The starting design is an antibody Fv modelled against small ribosomal subunit protein bS16 from Wolbachia pipientis subsp. Culex pipiens.

Target: MAVKIRLARFGAKKRPFYRIVVADSRAPRDGRFIERIGQYDPMLPKDNKNRVVVKADRLKHWLSVGAQATERVMWFIKKGIVDLETESKKIEKKKVEKVQGQEA

Starting design: VH: QVELVQSGAEVKKPGESLKISCKGSGYTFTDYPIGWVRQAPGKGLEWMGIINAKYSLTRYSPSFQGQVTISADKSISTAYLQWSSLKASDTAMYYCARKLSSGGSFTFAYWGQGTLVTVSS VL: DIALTQPASVSGSPGQSITISCTGTSSDVGRYGSVSWYQQHPGKAPKLMIYEDSKRPSGVSNRFSGSKSGNTASLTISGLQAEDEADYYCSSLDFISGRWVFGGGTKLTVL

Numbering runs sequentially along each chain, and residues with no heavy-chain or light-chain label belong to the target. The Fv sits mainly on the helix spanning D57 to V65. In CDR-H2, heavy-chain Y55 lies against I34 and W62, heavy-chain L57 against V3, W62 and V65, and heavy-chain R59 along S64 to G66. Heavy-chain P33 meets V65, and heavy-chain F106 covers D57, K60 and H61. Light-chain Y32, L93 and F95 gather around K60.

Every structure and effect on binding here comes from computation, not experiment. Each mutant is built on and compared with the current lead, initially the starting design.

Heavy-chain P33L/S56F/L57Q replaces the proline on V65, a serine with no steady contact, and the leucine on V3, W62 and V65. If these mutations are introduced, binding is predicted to weaken. No reliable pose emerges. Putting a polar amide on a hydrophobic patch may contribute, but the three changes cannot be separated.

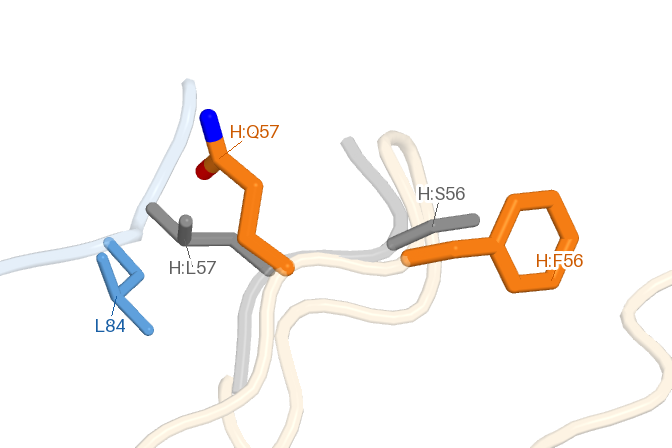
Heavy-chain L57Q and S56F with L84, showing old side chains in gray, new ones in orange and target residues in blue. These views use one predicted model apiece and draw its polar contacts as dashes; some don't hold up in repeat predictions, and the text doesn't count them.

Heavy-chain G103Q comes with light-chain K55N/L93N. Of the old residues, only the leucine has steady contacts, with K60 and S64. If these changes were made, modelled binding would probably be severely compromised. The Fv cannot be placed with confidence, so blaming the lost leucine surface is only an inference.

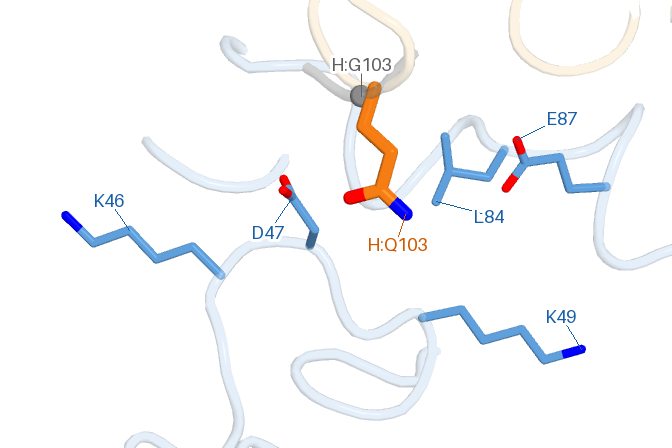
Heavy-chain G103Q, with K46, D47, K49, L84 and E87.

Heavy-chain L57F/S102L/F106W enlarges the leucine beside W62, a serine without a steady partner, and the phenylalanine over D57, K60 and H61. In our computational screen, this mutant is predicted to weaken binding. Its pose is uncertain, though added bulk could plausibly crowd the helix.

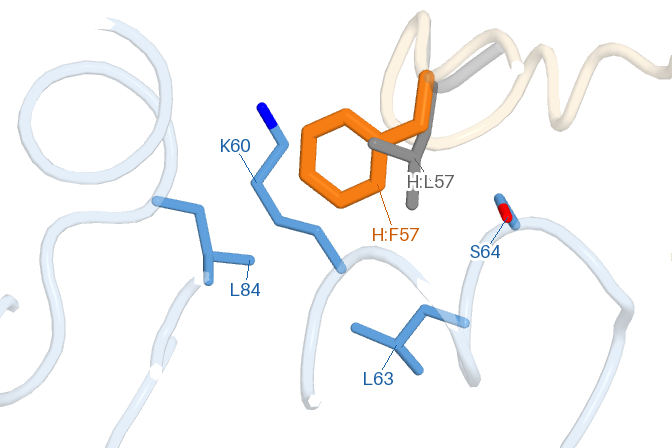
Heavy-chain L57F, with K60, L63, S64 and L84.

Heavy-chain G104S gives a side chain to a CDR-H3 glycine that grazes D57. If it is introduced alone, binding is expected to weaken. There is no dependable pose to explain why. Serine allows fewer backbone conformations than glycine, which may matter in this sequence background.

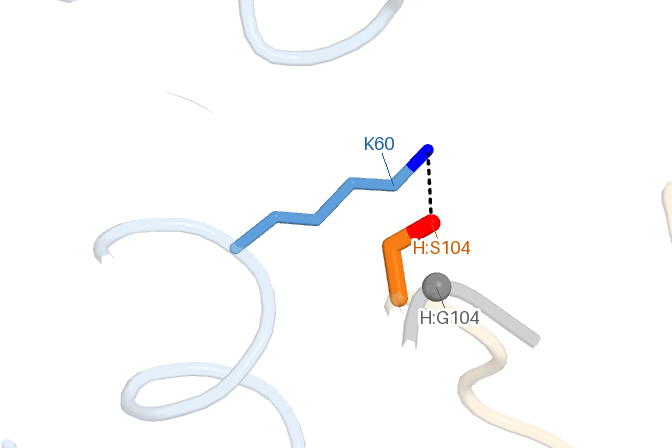
Heavy-chain G104S, with K60.

Heavy-chain L57Y puts a phenol ring where leucine rests on V3, W62 and V65. If this mutation were made, predicted binding would probably be much poorer. The new contacts are unresolved. Glutamine, phenylalanine and tyrosine here all accompany losses, suggesting that the patch suits a compact aliphatic group, although only tyrosine is tested alone.

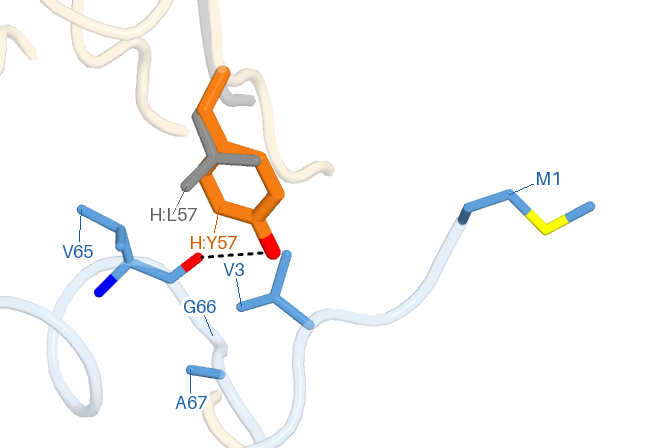
Heavy-chain L57Y, with M1, V3, V65, G66 and A67.

Heavy-chain G104S returns with light-chain L93F/F95L. The glycine skims D57, the leucine meets K60 and S64, and the phenylalanine meets K60. Our screen predicts about the same binding, and the mutant is not kept. In a shifted pose, light-chain F93 adds L63, light-chain L95 adds L59 and I81, and heavy-chain N52 hydrogen bonds to the V65 backbone. These gains may offset the cost the serine shows alone.

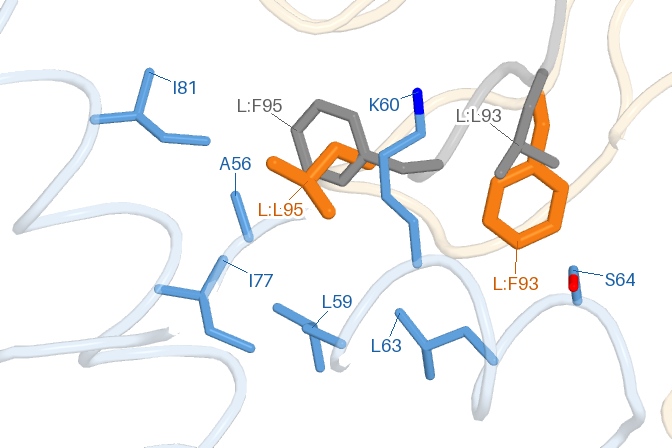
Light-chain L93F/F95L, with L59, K60, L63, S64 and I81.

Heavy-chain Y55F removes the hydroxyl from the ring lying against I34 and W62. If it is introduced, binding is predicted to weaken sharply. No trustworthy pose results. The tyrosine has no identified hydrogen bond to the target, so its contacts do not explain why the hydroxyl matters so much.

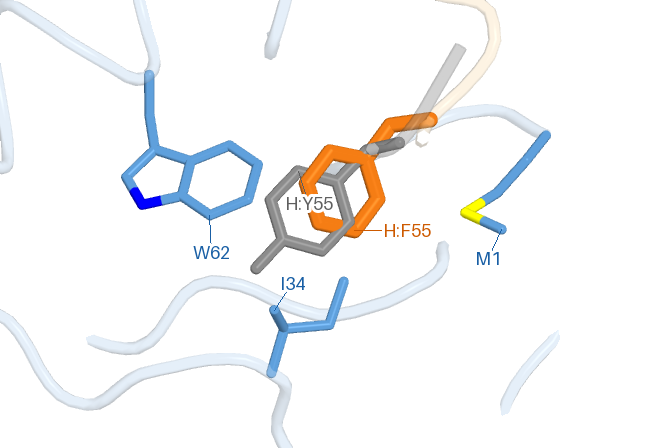
Heavy-chain Y55F, with M1, I34 and W62.

Heavy-chain T58R/R59Y is paired with light-chain W100R. The original arginine lies along S64 to G66, while the threonine brushes V65 and G66 and the tryptophan brushes S64. If these mutations were made, computed binding would probably suffer badly. The placement is unreliable, but moving positive charges around this uncharged helix end may disturb packing.

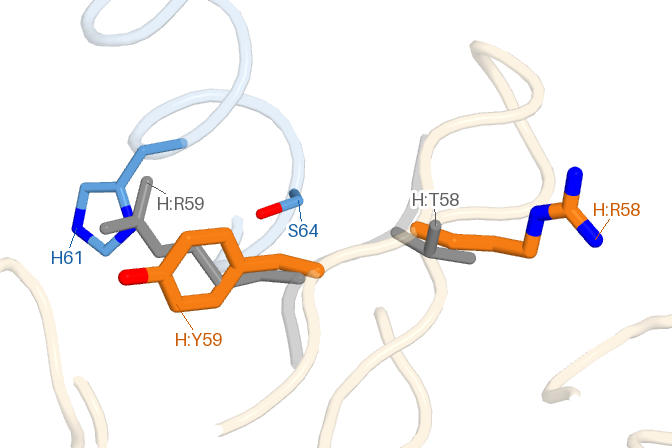
Heavy-chain T58R/R59Y, with H61 and S64.

Heavy-chain N52D/G104S is combined with light-chain L93F. The asparagine lightly touches H61 and V65, the glycine grazes D57, and the leucine rests on K60 and S64. In our screen, the combination is predicted to strengthen binding, and it becomes the current lead. The pose shifts, setting heavy-chain D52 against V65 and light-chain F93 against L63 and S64. Heavy-chain S102 gains a backbone hydrogen bond to H61, and light-chain R31 a salt bridge with E85. The larger ring may help reseat the Fv, but no mutation can be credited individually.

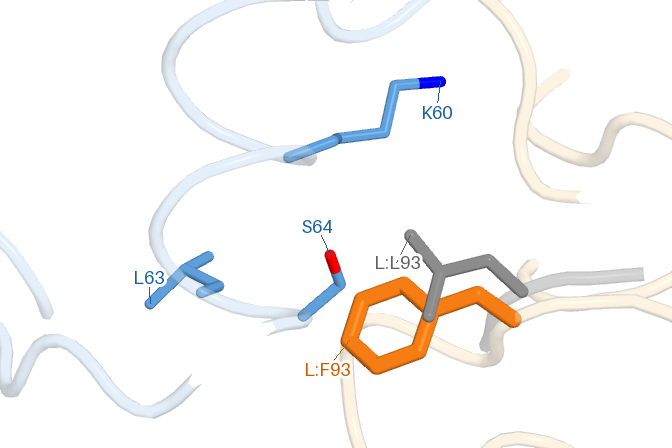
Light-chain L93F, with K60, L63 and S64.

Heavy-chain K99R with light-chain G30L/F95L changes a lysine hydrogen bonded to H61, a glycine without steady contact, and the phenylalanine now on K60, I77 and L84. If these are introduced, binding is expected to stay about the same, so the lead stands. Arginine preserves the H61 bond and light-chain L95 meets K60, L63 and L84, although the E85 salt bridge goes. Both replacements seem to do their predecessors' jobs.

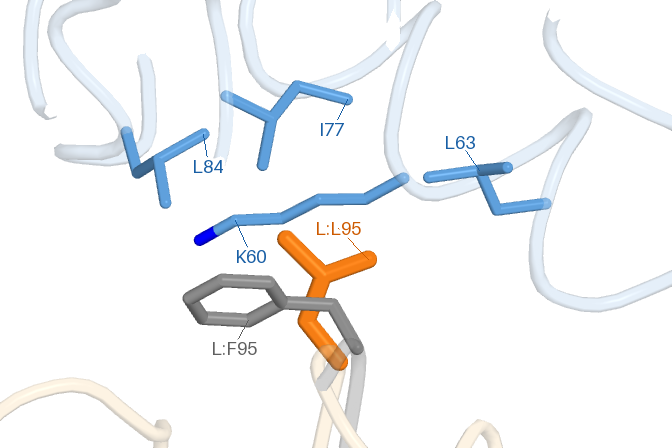
Light-chain F95L, with K60, L63, I77 and L84.

Light-chain F95Y adds a hydroxyl to the ring on K60, I77 and L84. If it were made, modelled binding would probably be little affected, and it is not adopted. Tyrosine keeps I77 and L84 but leaves K60, while light-chain I96 reaches K78. The site appears to tolerate a polar tip when hydrophobic contact remains.

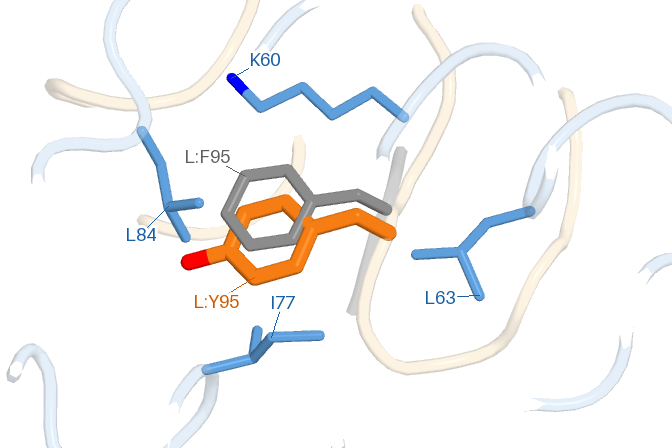
Light-chain F95Y, with K60, L63, I77 and L84.

Heavy-chain S101T with light-chain F95L/R99N alters that same phenylalanine and two residues lacking steady contacts. Our screen predicts essentially unchanged binding, leaving the lead in place. Light-chain L95 meets K60 and I81, and heavy-chain Y55 picks up M1. Hydrogen bonds to H61 and the L63 backbone disappear, so gains and losses may cancel.

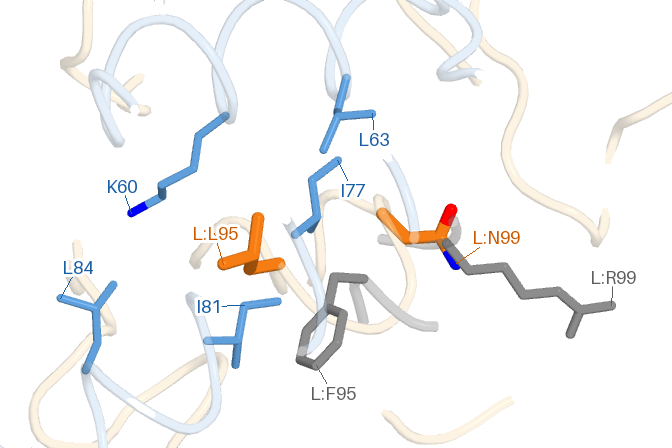
Light-chain F95L/R99N, with K60, L63, I77, I81 and L84.

Heavy-chain T58I with light-chain D53V/F95L replaces the threonine skimming V65 and G66, an aspartate paired with K89, and the phenylalanine on K60, I77 and L84. If these are introduced, predicted binding stays about level, and they are not carried forward. Valine loses the salt bridge, while light-chain L95 keeps the ring's partners and adds L63. The K89 pairing may be worth little, as is common for exposed salt bridges, or its loss may be compensated.

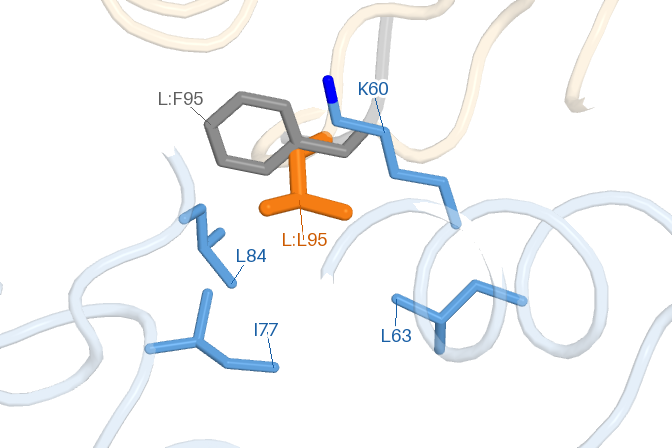
Light-chain F95L, with K60, L63, I77 and L84.

Light-chain F93L/F95Y/R99N reverts the ring on L63 and S64, modifies the ring on K60, I77 and L84, and replaces an arginine with no steady partner. If these changes were made, computed binding would probably be compromised. The pose moves, the restored leucine trades L63 for K60, and the E85 salt bridge is lost. Since the other two mutations appear in neutral mutants, the reversion is the likeliest cause, though it is not isolated.

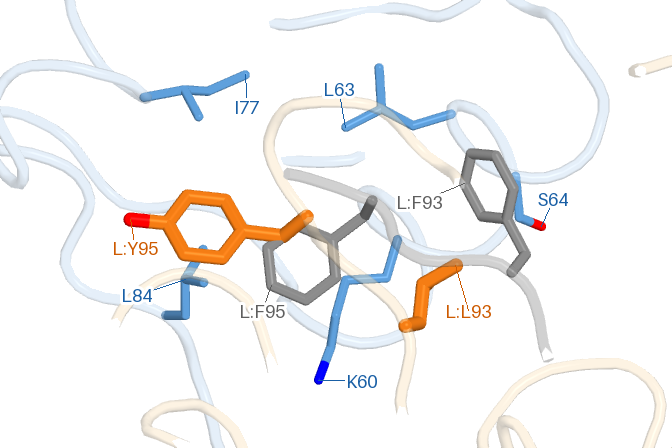
Light-chain F93L/F95Y, with K60, L63, S64, I77 and L84.

Heavy-chain T58I joins light-chain G30L/R99N. The threonine only brushes V65 and G66, and the other two have no steady contact. In our screen, this mutant is predicted to strengthen binding slightly, and it becomes the current lead. None of the new side chains holds onto the target. The pose shifts, bringing light-chain F95 onto L63 while heavy-chain R59 and K99 lose hydrogen bonds. The contacts do not explain the gain, which may be indirect.

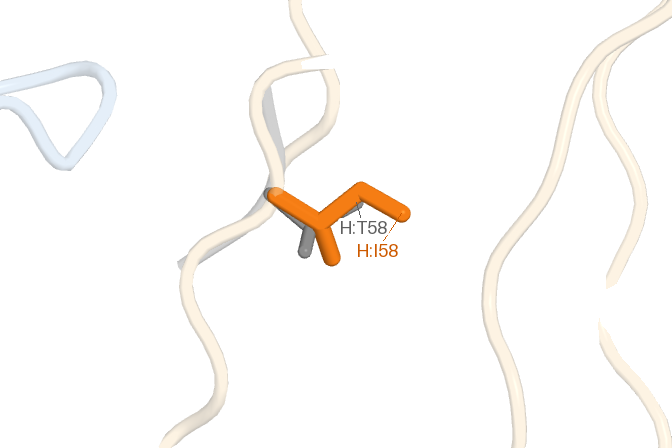
Heavy-chain T58I, with no target residue near enough to draw.

Heavy-chain S101K puts a long, positive side chain at a CDR-H3 position with no steady contact. If it is introduced, binding is predicted to improve slightly, and the mutation joins the current lead. The lysine just reaches H61 and E97. Loose attraction to the glutamate is a plausible reason, although no salt bridge is seen.

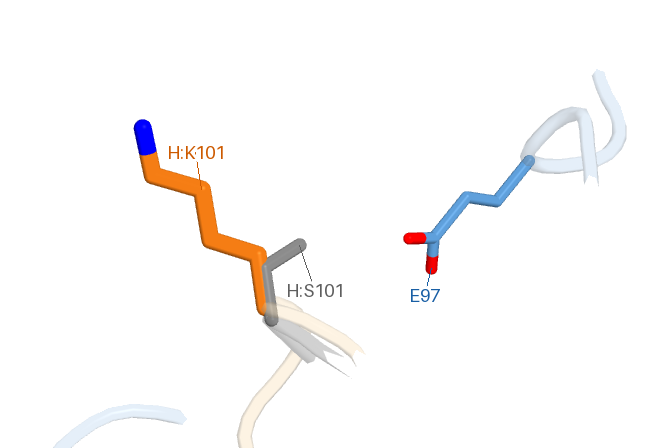
Heavy-chain S101K, with E97.

Heavy-chain I50S/S102Y with light-chain F95D replaces an isoleucine on V65, a serine hydrogen bonded to D57, and the phenylalanine on K60 and L63. If these were made, predicted binding would probably fall steeply. Heavy-chain S50 lets go of V65, and heavy-chain positions 102 to 104 lose hydrogen bonds to D57. Light-chain D95 forms a salt bridge with K60 but sits near the like charge of E85. The new pairing apparently cannot repay the combined losses.

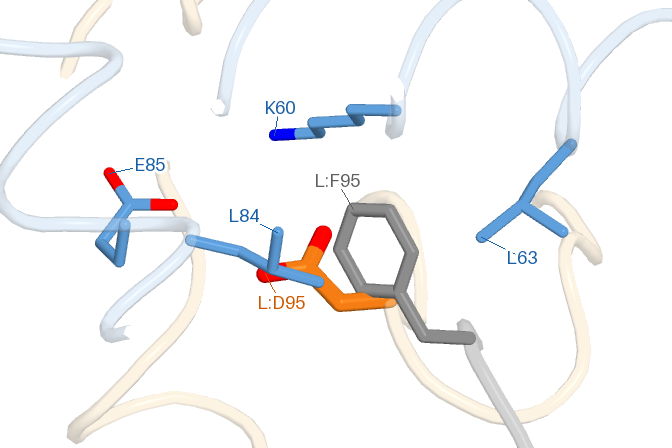
Light-chain F95D, with K60, L63, L84 and E85.

Heavy-chain S56V changes a serine whose backbone hydrogen bonds to the backbone of M1. Our screen predicts about the same binding, so serine stays. The bond survives, as suits an interaction that needs no side chain. The pose shifts and CDR-H3 gains contacts with E103, without evident benefit.

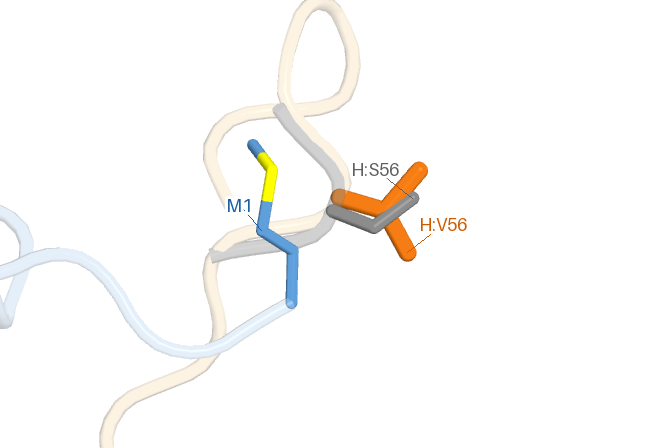
Heavy-chain S56V, with M1.

The best design carries heavy-chain N52D/T58I/S101K/G104S and light-chain G30L/L93F/R99N. It is predicted to bind far better than the start, with moderate confidence in the modelled interface.

Final design: VH: QVELVQSGAEVKKPGESLKISCKGSGYTFTDYPIGWVRQAPGKGLEWMGIIDAKYSLIRYSPSFQGQVTISADKSISTAYLQWSSLKASDTAMYYCARKLKSGSSFTFAYWGQGTLVTVSS VL: DIALTQPASVSGSPGQSITISCTGTSSDVLRYGSVSWYQQHPGKAPKLMIYEDSKRPSGVSNRFSGSKSGNTASLTISGLQAEDEADYYCSSFDFISGNWVFGGGTKLTVL

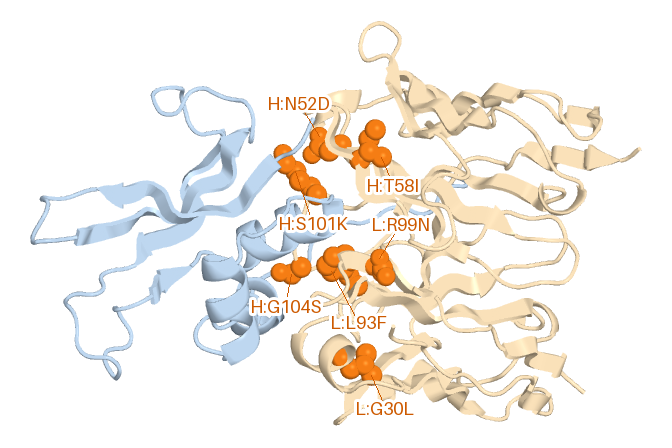
The whole final complex, with the target in pale blue, the binder in pale orange and side chains that differ from the start as orange spheres.

The predictions favor a binder that fits closely around the D57 to V65 helix. The hydrophobic patch of V3, I34, W62 and V65 prefers heavy-chain Y55, hydroxyl included, and the aliphatic heavy-chain L57, supported by heavy-chain P33 and I50. Around K60, L63 and S64, the favored design uses aromatics: heavy-chain F106 and light-chain F93, F95 and W100. Light-chain position 93 appears to prefer phenylalanine, whereas light-chain position 95 also accepts leucine or tyrosine.

At D57, the favored arrangement is a run of small hydrogen-bonding residues at heavy-chain positions 102 to 104, although heavy-chain G104S is unfavorable alone in the starting design. Heavy-chain K101 near E97 adds a little. The final model also touches the target's tail from V99 to E103, but no mutant tests those contacts directly.

The predictions argue most clearly against removing the hydroxyl of heavy-chain Y55 or putting tyrosine at heavy-chain position 57. With less certainty, because the mutations come in groups, they also disfavor bulky residues at the CDR-H3 tip and small polar or charged replacements for the hydrophobic residues lining the helix.